# A minibinder for a Streptomyces N-acetyltransferase

The target is an N-acetyltransferase from Streptomyces.

Target sequence: MATDTGASRRLDQRFRVAEDGWGIAAAYTHARPASHHPDLRVPPGTACRYLLMLGIAARYRKQGGKFADEVLLDALYDMLEREPNHESVAVFARVDRHNLPSQKMLRRIGFQQVIPGTPERRLGWWLLTVDR

Starting binder sequence: SSKPDTYRFRDADVTFKLVKVTDGVKIYLFEFGDYRIYIELDGDRVRLYAQRKDSDEEEELDNLSQLDPEDIDELLSPD

Every structure and effect here is computed, through comparison of predicted complexes, and none is measured.

## Strands and flanking contacts

The initial mutant is R10→L, in the binder's first strand, where R10 forms a backbone hydrogen bond with target V17. Swapped into the starting design, our reference, the substitution does not alter predicted binding and is not kept. Leucine makes the same bond, suggesting that the main chain matters more here than the side chain.

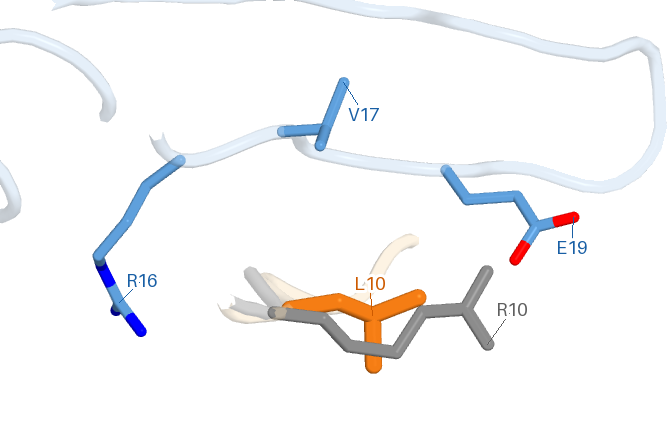
R10→L near target R16, V17 and E19, with the old side chain in gray, the new one in orange and target residues in blue. Only one of the repeated predictions is pictured each time, with dashes for its possible hydrogen bonds; the discussion ignores those that don't recur across predictions.

R52→H changes a fifth-strand residue that has no lasting contact with the target. If it goes ahead, the reference is predicted to be outperformed, so this mutant becomes the reference. Histidine also stays clear of the target. Elsewhere, binder S65, Q66 and L67 gain contacts with target L54, V95 and M53, respectively. The effect may be indirect, but the contacts do not show how it arises.

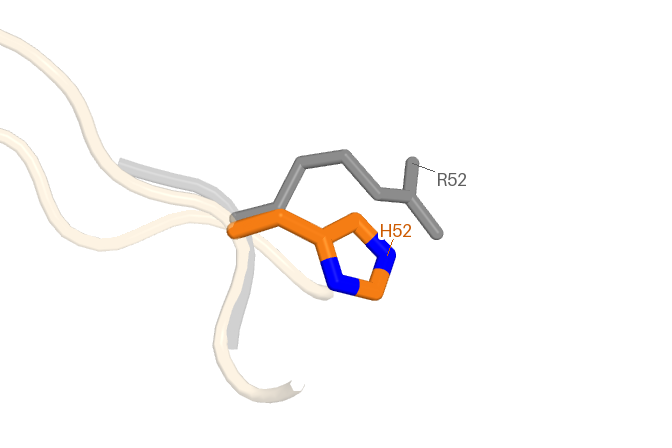
R52→H, with no target residue close enough to be drawn.

Next is Y7→D/A12→S/L75→M. Loop residue Y7 lies against target A18, D20 and F67 and hydrogen-bonds to E70. A12 pairs its backbone with target F15, and L75, in the helix, touches target Q13 and L52. Predicted affinity is compromised, and the reference stays. S12 and M75 keep the old contacts, but D7 makes none, and binder V14 loses target Q13, R14 and F15. Replacing an aromatic ring with a short acid near acidic target residues is a plausible cause, though it is not isolated.

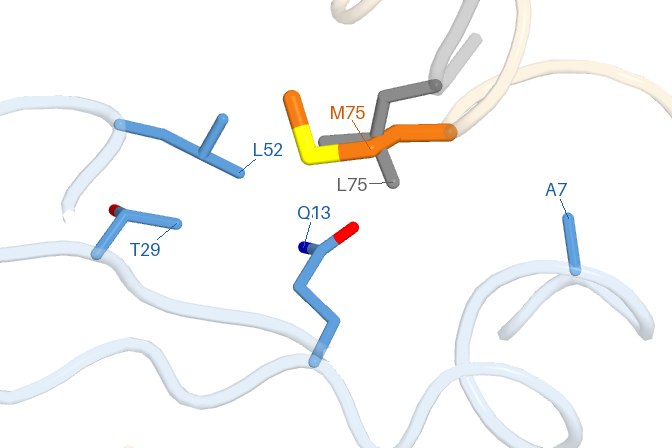
L75→M near target A7, Q13, T29 and L52, with the old binder laid onto the new pose.

## The sixth strand and the tail

L64→A/S65→V alters the sixth strand, where both residues touch target L54 and hydrogen-bond to its backbone. L64 also reaches target I56 and A68 and bonds to S102 through the main chain. Relative to the reference, the pair makes a better predicted binder and is carried forward. The hydrogen bonds survive, A64 gives up I56 and A68, and V65 adds target L51 and M53. Valine favors strands and suits this nonpolar patch, although either substitution could be responsible.

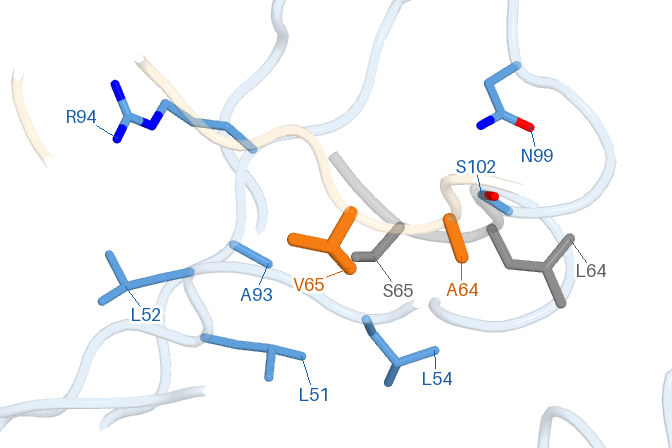
S65→V and L64→A among target L51, L52, L54, A93, R94, N99 and S102.

In N63→L/L67→P/D79→N, the original N63 has a backbone hydrogen bond to target N99, loop residue L67 rests on target L52 and M53, and terminal D79 touches target G6. Swapped into the reference, the set greatly boosts predicted binding, and all three are kept. L63 retains its bond and adds contact with target M53, P67 holds both of leucine's partners, and N79 only grazes target G6 and A7. Binder D71 gains a hydrogen bond to target Y50. Better burial of M53 and a loop stiffened by proline may both contribute.

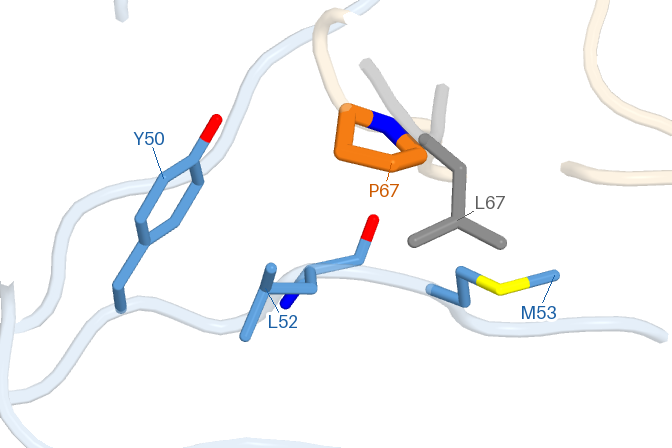
L67→P beside target Y50, L52 and M53.

D13→Q/P78→A involves two loop residues: D13 stays off the target, and P78 just brushes target D4 and T5. With these substitutions, the reference is predicted to be matched, and it stays in place. Neither new residue settles against the target, consistent with both positions being peripheral.

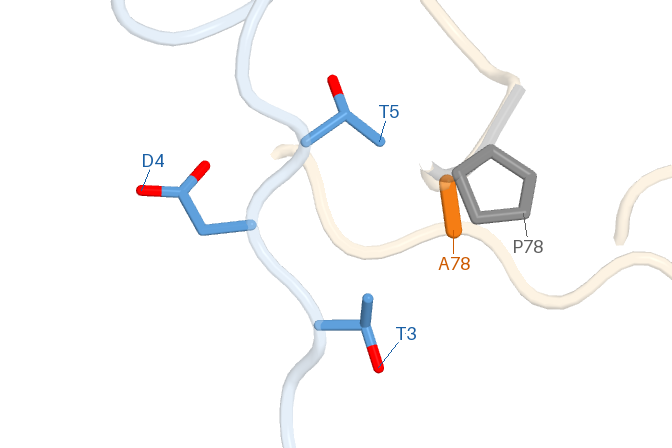
P78→A near target T3, D4 and T5.

## The sheet face, the helix and nearby loops

F32→I/I37→A/L75→V shrinks three nonpolar side chains. On the binder's sheet, F32 covers target V17 and I24, and I37 touches V17. L75 sits among target L11, Q13, A31 and L52, with a backbone hydrogen bond to T5. The predicted affinity is compromised, and the set is dropped. I32 and A37 now meet target F15, but I32 loses I24 and A37 loses V17. V75 loses L11 and bonds to target S8 in place of T5. Binder F9 also slips off target R16, V17 and A26, so the smaller residues may let the sheet shift.

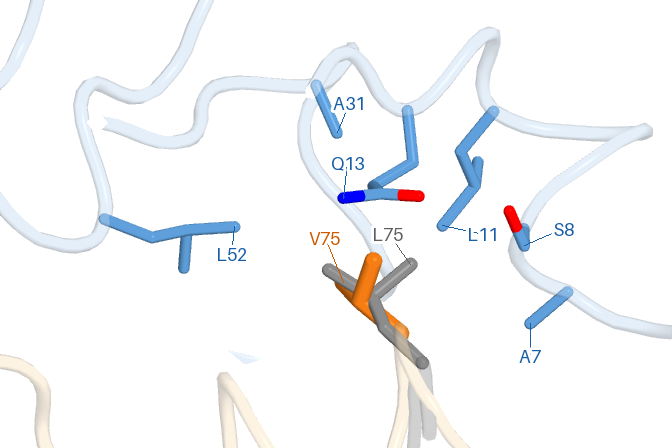
L75→V in the triple mutant, near target A7, S8, L11, Q13, A31 and L52.

L75→V alone tests the same helix position, where leucine spans target L11, Q13, A31 and L52. Relative to the reference, it makes a poorer predicted binder and is not kept. Valine retains only Q13 and loses the bond to target T5. Its shorter, branched side chain probably cannot fill the site, and it also suits a helix less well.

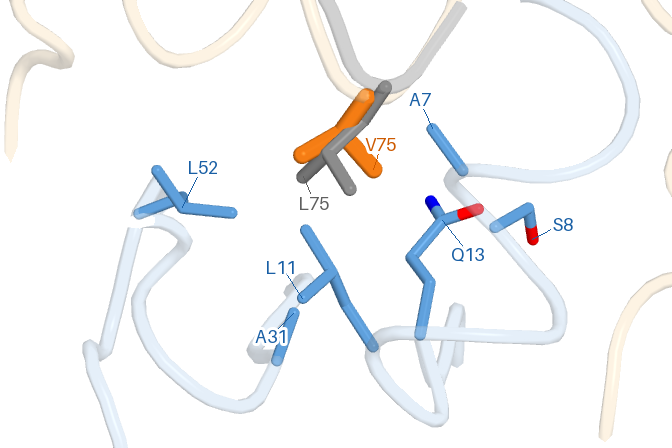
L75→V alone, near target A7, S8, L11, Q13, A31 and L52.

I37→M/L63→W replaces the isoleucine against target V17 and the leucine that touches target M53 and bonds to N99. Swapped into the reference, the pair impairs predicted binding and is discarded. M37 trades V17 for target I24. W63 spreads over target M53, L54 and G55 but loses the N99 bond, while binder I39 and L48 come off M53. The bulky ring may crowd out its neighbors, though methionine could share the blame.

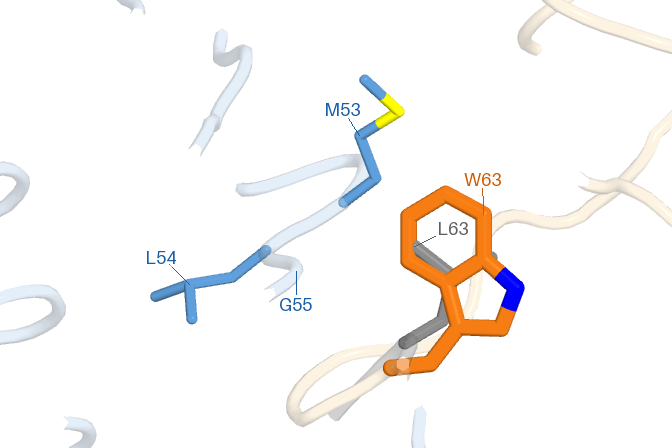
L63→W against target M53, L54 and G55.

Q66→E adds a charge to the loop after the sixth strand, where glutamine pairs its backbone with target R94 and touches L123. If it goes ahead, the reference is expected to be matched, so Q66 stays. Glutamate keeps both contacts and forms a salt bridge with target R122, but also lies near target D96. Attraction and repulsion may roughly cancel.

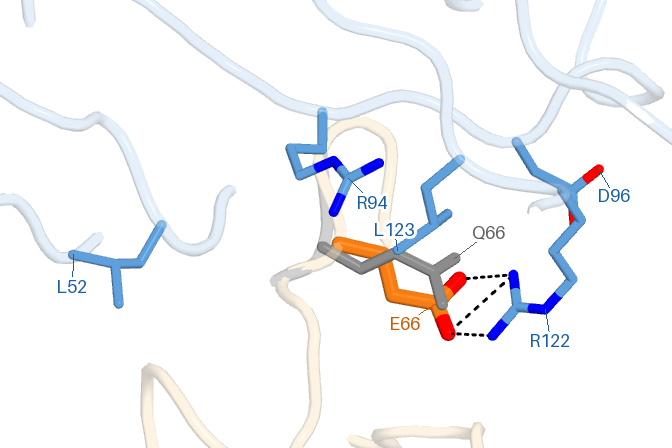
Q66→E among target L52, R94, D96, R122 and L123.

I37→T/D44→G changes the sheet residue touching target V17 and a loop aspartate that forms a salt bridge with target R122. Predicted affinity is compromised, and neither substitution is kept. T37 only skims target F15, G44 makes no contact, and binder F9 loses target R16 and A26. The loss of nonpolar contact, of the salt bridge or of both could account for the decline.

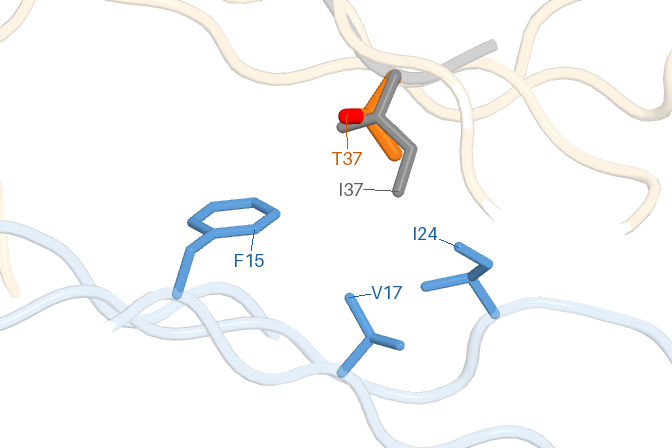
I37→T near target F15, V17 and I24.

D13→Q/I37→A/L75→V recombines earlier substitutions. D13 has no target partner, I37 meets target V17, and L75 fills the site around target L11, Q13, A31 and L52. Relative to the reference, this mutant is a poorer predicted binder and is set aside. The new glutamine remains free, A37 moves to target F15, and V75 loses L11 and A31. Binder F9 again leaves target R16, V17 and A26. Since L75→V is unfavorable alone, this says little about alanine at 37.

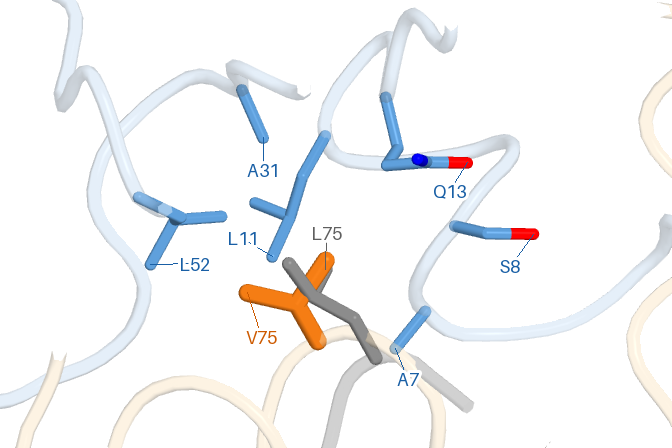
L75→V in the mutant that also carries D13→Q and I37→A, near target A7, S8, L11, Q13, A31 and L52.

L63→N/E74→D restores the starting asparagine where leucine contacts target M53 and N99, and shortens a helix glutamate lying against target A34. Swapped into the reference, these changes impair predicted binding, so L63 and E74 remain. N63 makes only glancing contacts, including M53 and N99, and D74 merely brushes target A7 and H36. This fits a preference for leucine beside M53, although the change at 74 is not separated from it.

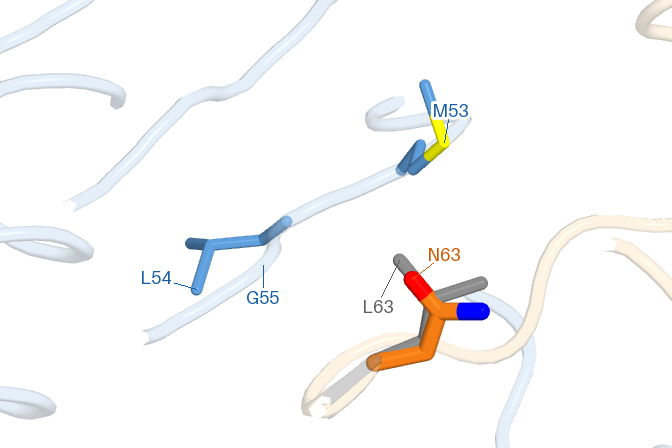
L63→N beside target M53, L54 and G55.

## Aromatic contacts and the loops around them

Y35→R replaces a fourth-strand tyrosine that lies across target E19, G23 and I24. If it goes ahead, the reference is predicted to remain the better binder, so tyrosine stays. Arginine forms a salt bridge with E19 and still touches I24, but G23 is lost, and binder F9 pulls away from target R16, V17 and A26. The charge pair apparently cannot make up for a flat ring that helps seat the sheet.

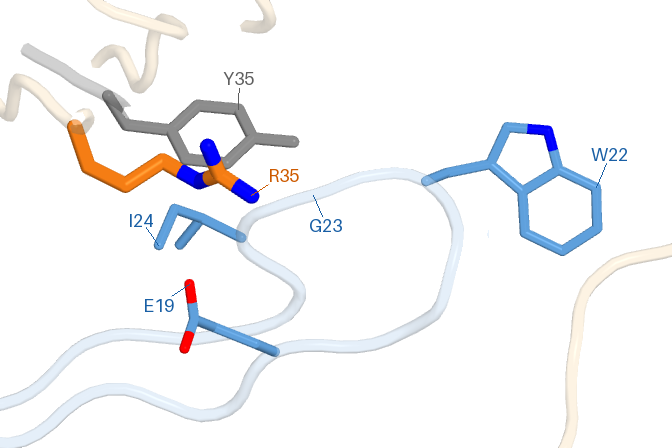
Y35→R near target E19, W22, G23 and I24.

In R8→Q/F9→M/E60→D, the most engaged residue is F9, nestled among target R16, V17, A18, A26, Y28, V71 and D74. Loop residues R8 and E60 lightly touch target V17 to E19 and A58, respectively. Predicted affinity is essentially unaltered, and the reference is retained. Q8 and D60 stay marginal, while M9 keeps all of phenylalanine's partners except A26 and V71. A flexible nonpolar chain seems an adequate stand-in. The salt bridge from binder D44 to target R122 also disappears, suggesting it is dispensable.

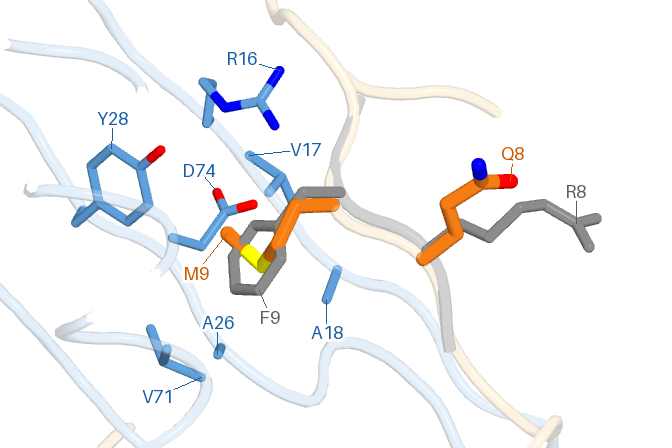
F9→M and R8→Q near target R16, V17, A18, A26, Y28, V71 and D74.

F32→I/P67→I/P78→A replaces the ring over target V17 and I24, the proline on target L52 and M53, and the tail proline near target D4 and T5. Relative to the reference, the combination makes a poorer predicted binder and is dropped. I32 only grazes target F15 and V17. I67 gains a backbone hydrogen bond with L52 but loses M53, and A78 is free. Binder F9 once more loses target R16, V17 and A26. P78→A was tolerated in an earlier pair, so positions 32 and 67 are the likelier causes.

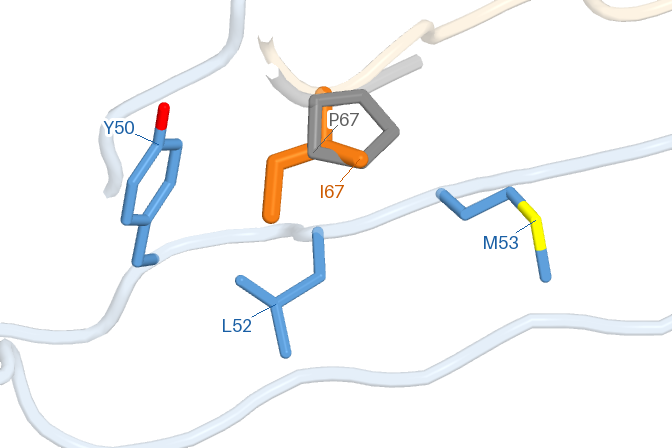
P67→I beside target Y50, L52 and M53.

D5→S/F9→Y changes a loop residue with no target partner and adds a hydroxyl to the ring in the pocket lined by target V17, A26, Y28 and V71. Swapped into the reference, the pair impairs predicted binding and is not kept. S5 stays unengaged. Y9 holds only target A18, Y28 and D74, and binder Y7 loses its hydrogen bond to target E70. Given that methionine was tolerated, the pocket may object to the polar hydroxyl or the added rigid length, though D5→S is not ruled out.

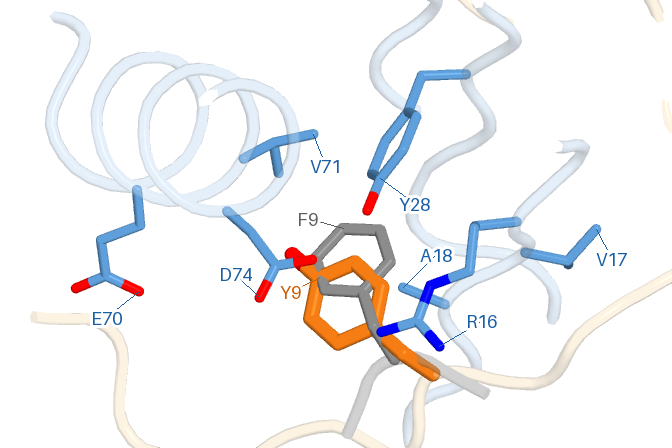
F9→Y near target R16, V17, A18, Y28, E70, V71 and D74.

## The resulting design and what the target favors

The best design carries R52→H/N63→L/L64→A/S65→V/L67→P/D79→N. It is predicted to bind far better than the starting design, and its modelled interface is confident.

Final binder sequence: SSKPDTYRFRDADVTFKLVKVTDGVKIYLFEFGDYRIYIELDGDRVRLYAQHKDSDEEEELDLAVQPDPEDIDELLSPN

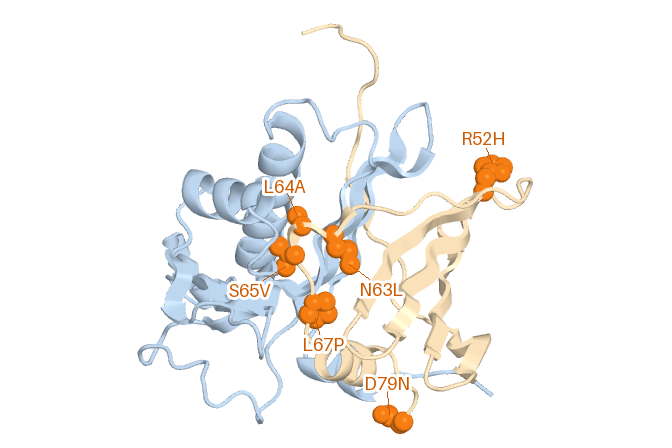
The whole final complex, with the target in pale blue, the binder in pale orange and side chains that differ from the start as orange spheres.

The predictions favor backbone pairing at two places: binder R10 and A12 with target V17 and F15, and binder D62, A64 and Q66 with target I56, L54 and R94. Around the second, they favor compact nonpolar residues, with L63 and P67 against target M53, a small A64, and V65 against target L51 and L54. These arrived in groups, so their individual shares are uncertain. Histidine is favored over arginine at binder position 52, for reasons the contacts leave open.

Elsewhere, the models favor phenylalanine or methionine at binder position 9, aromatic residues at 7, 32 and 35, and isoleucine at 37 against target V17. Position 75 favors leucine, long enough to reach target L11, A31 and L52. Binder positions 10, 13, 66 and 78 appear tolerant of the side chains tried.

The clearest substitutions to avoid are L75→V and Y35→R, each unfavorable alone in the predictions. Combined mutants also argue against tyrosine at 9, tryptophan or asparagine at 63, and smaller residues at 7, 32 and 37. New salt bridges from positions 35 and 66 bring no predicted gain, so close nonpolar fit around the paired strands looks more valuable than added charge.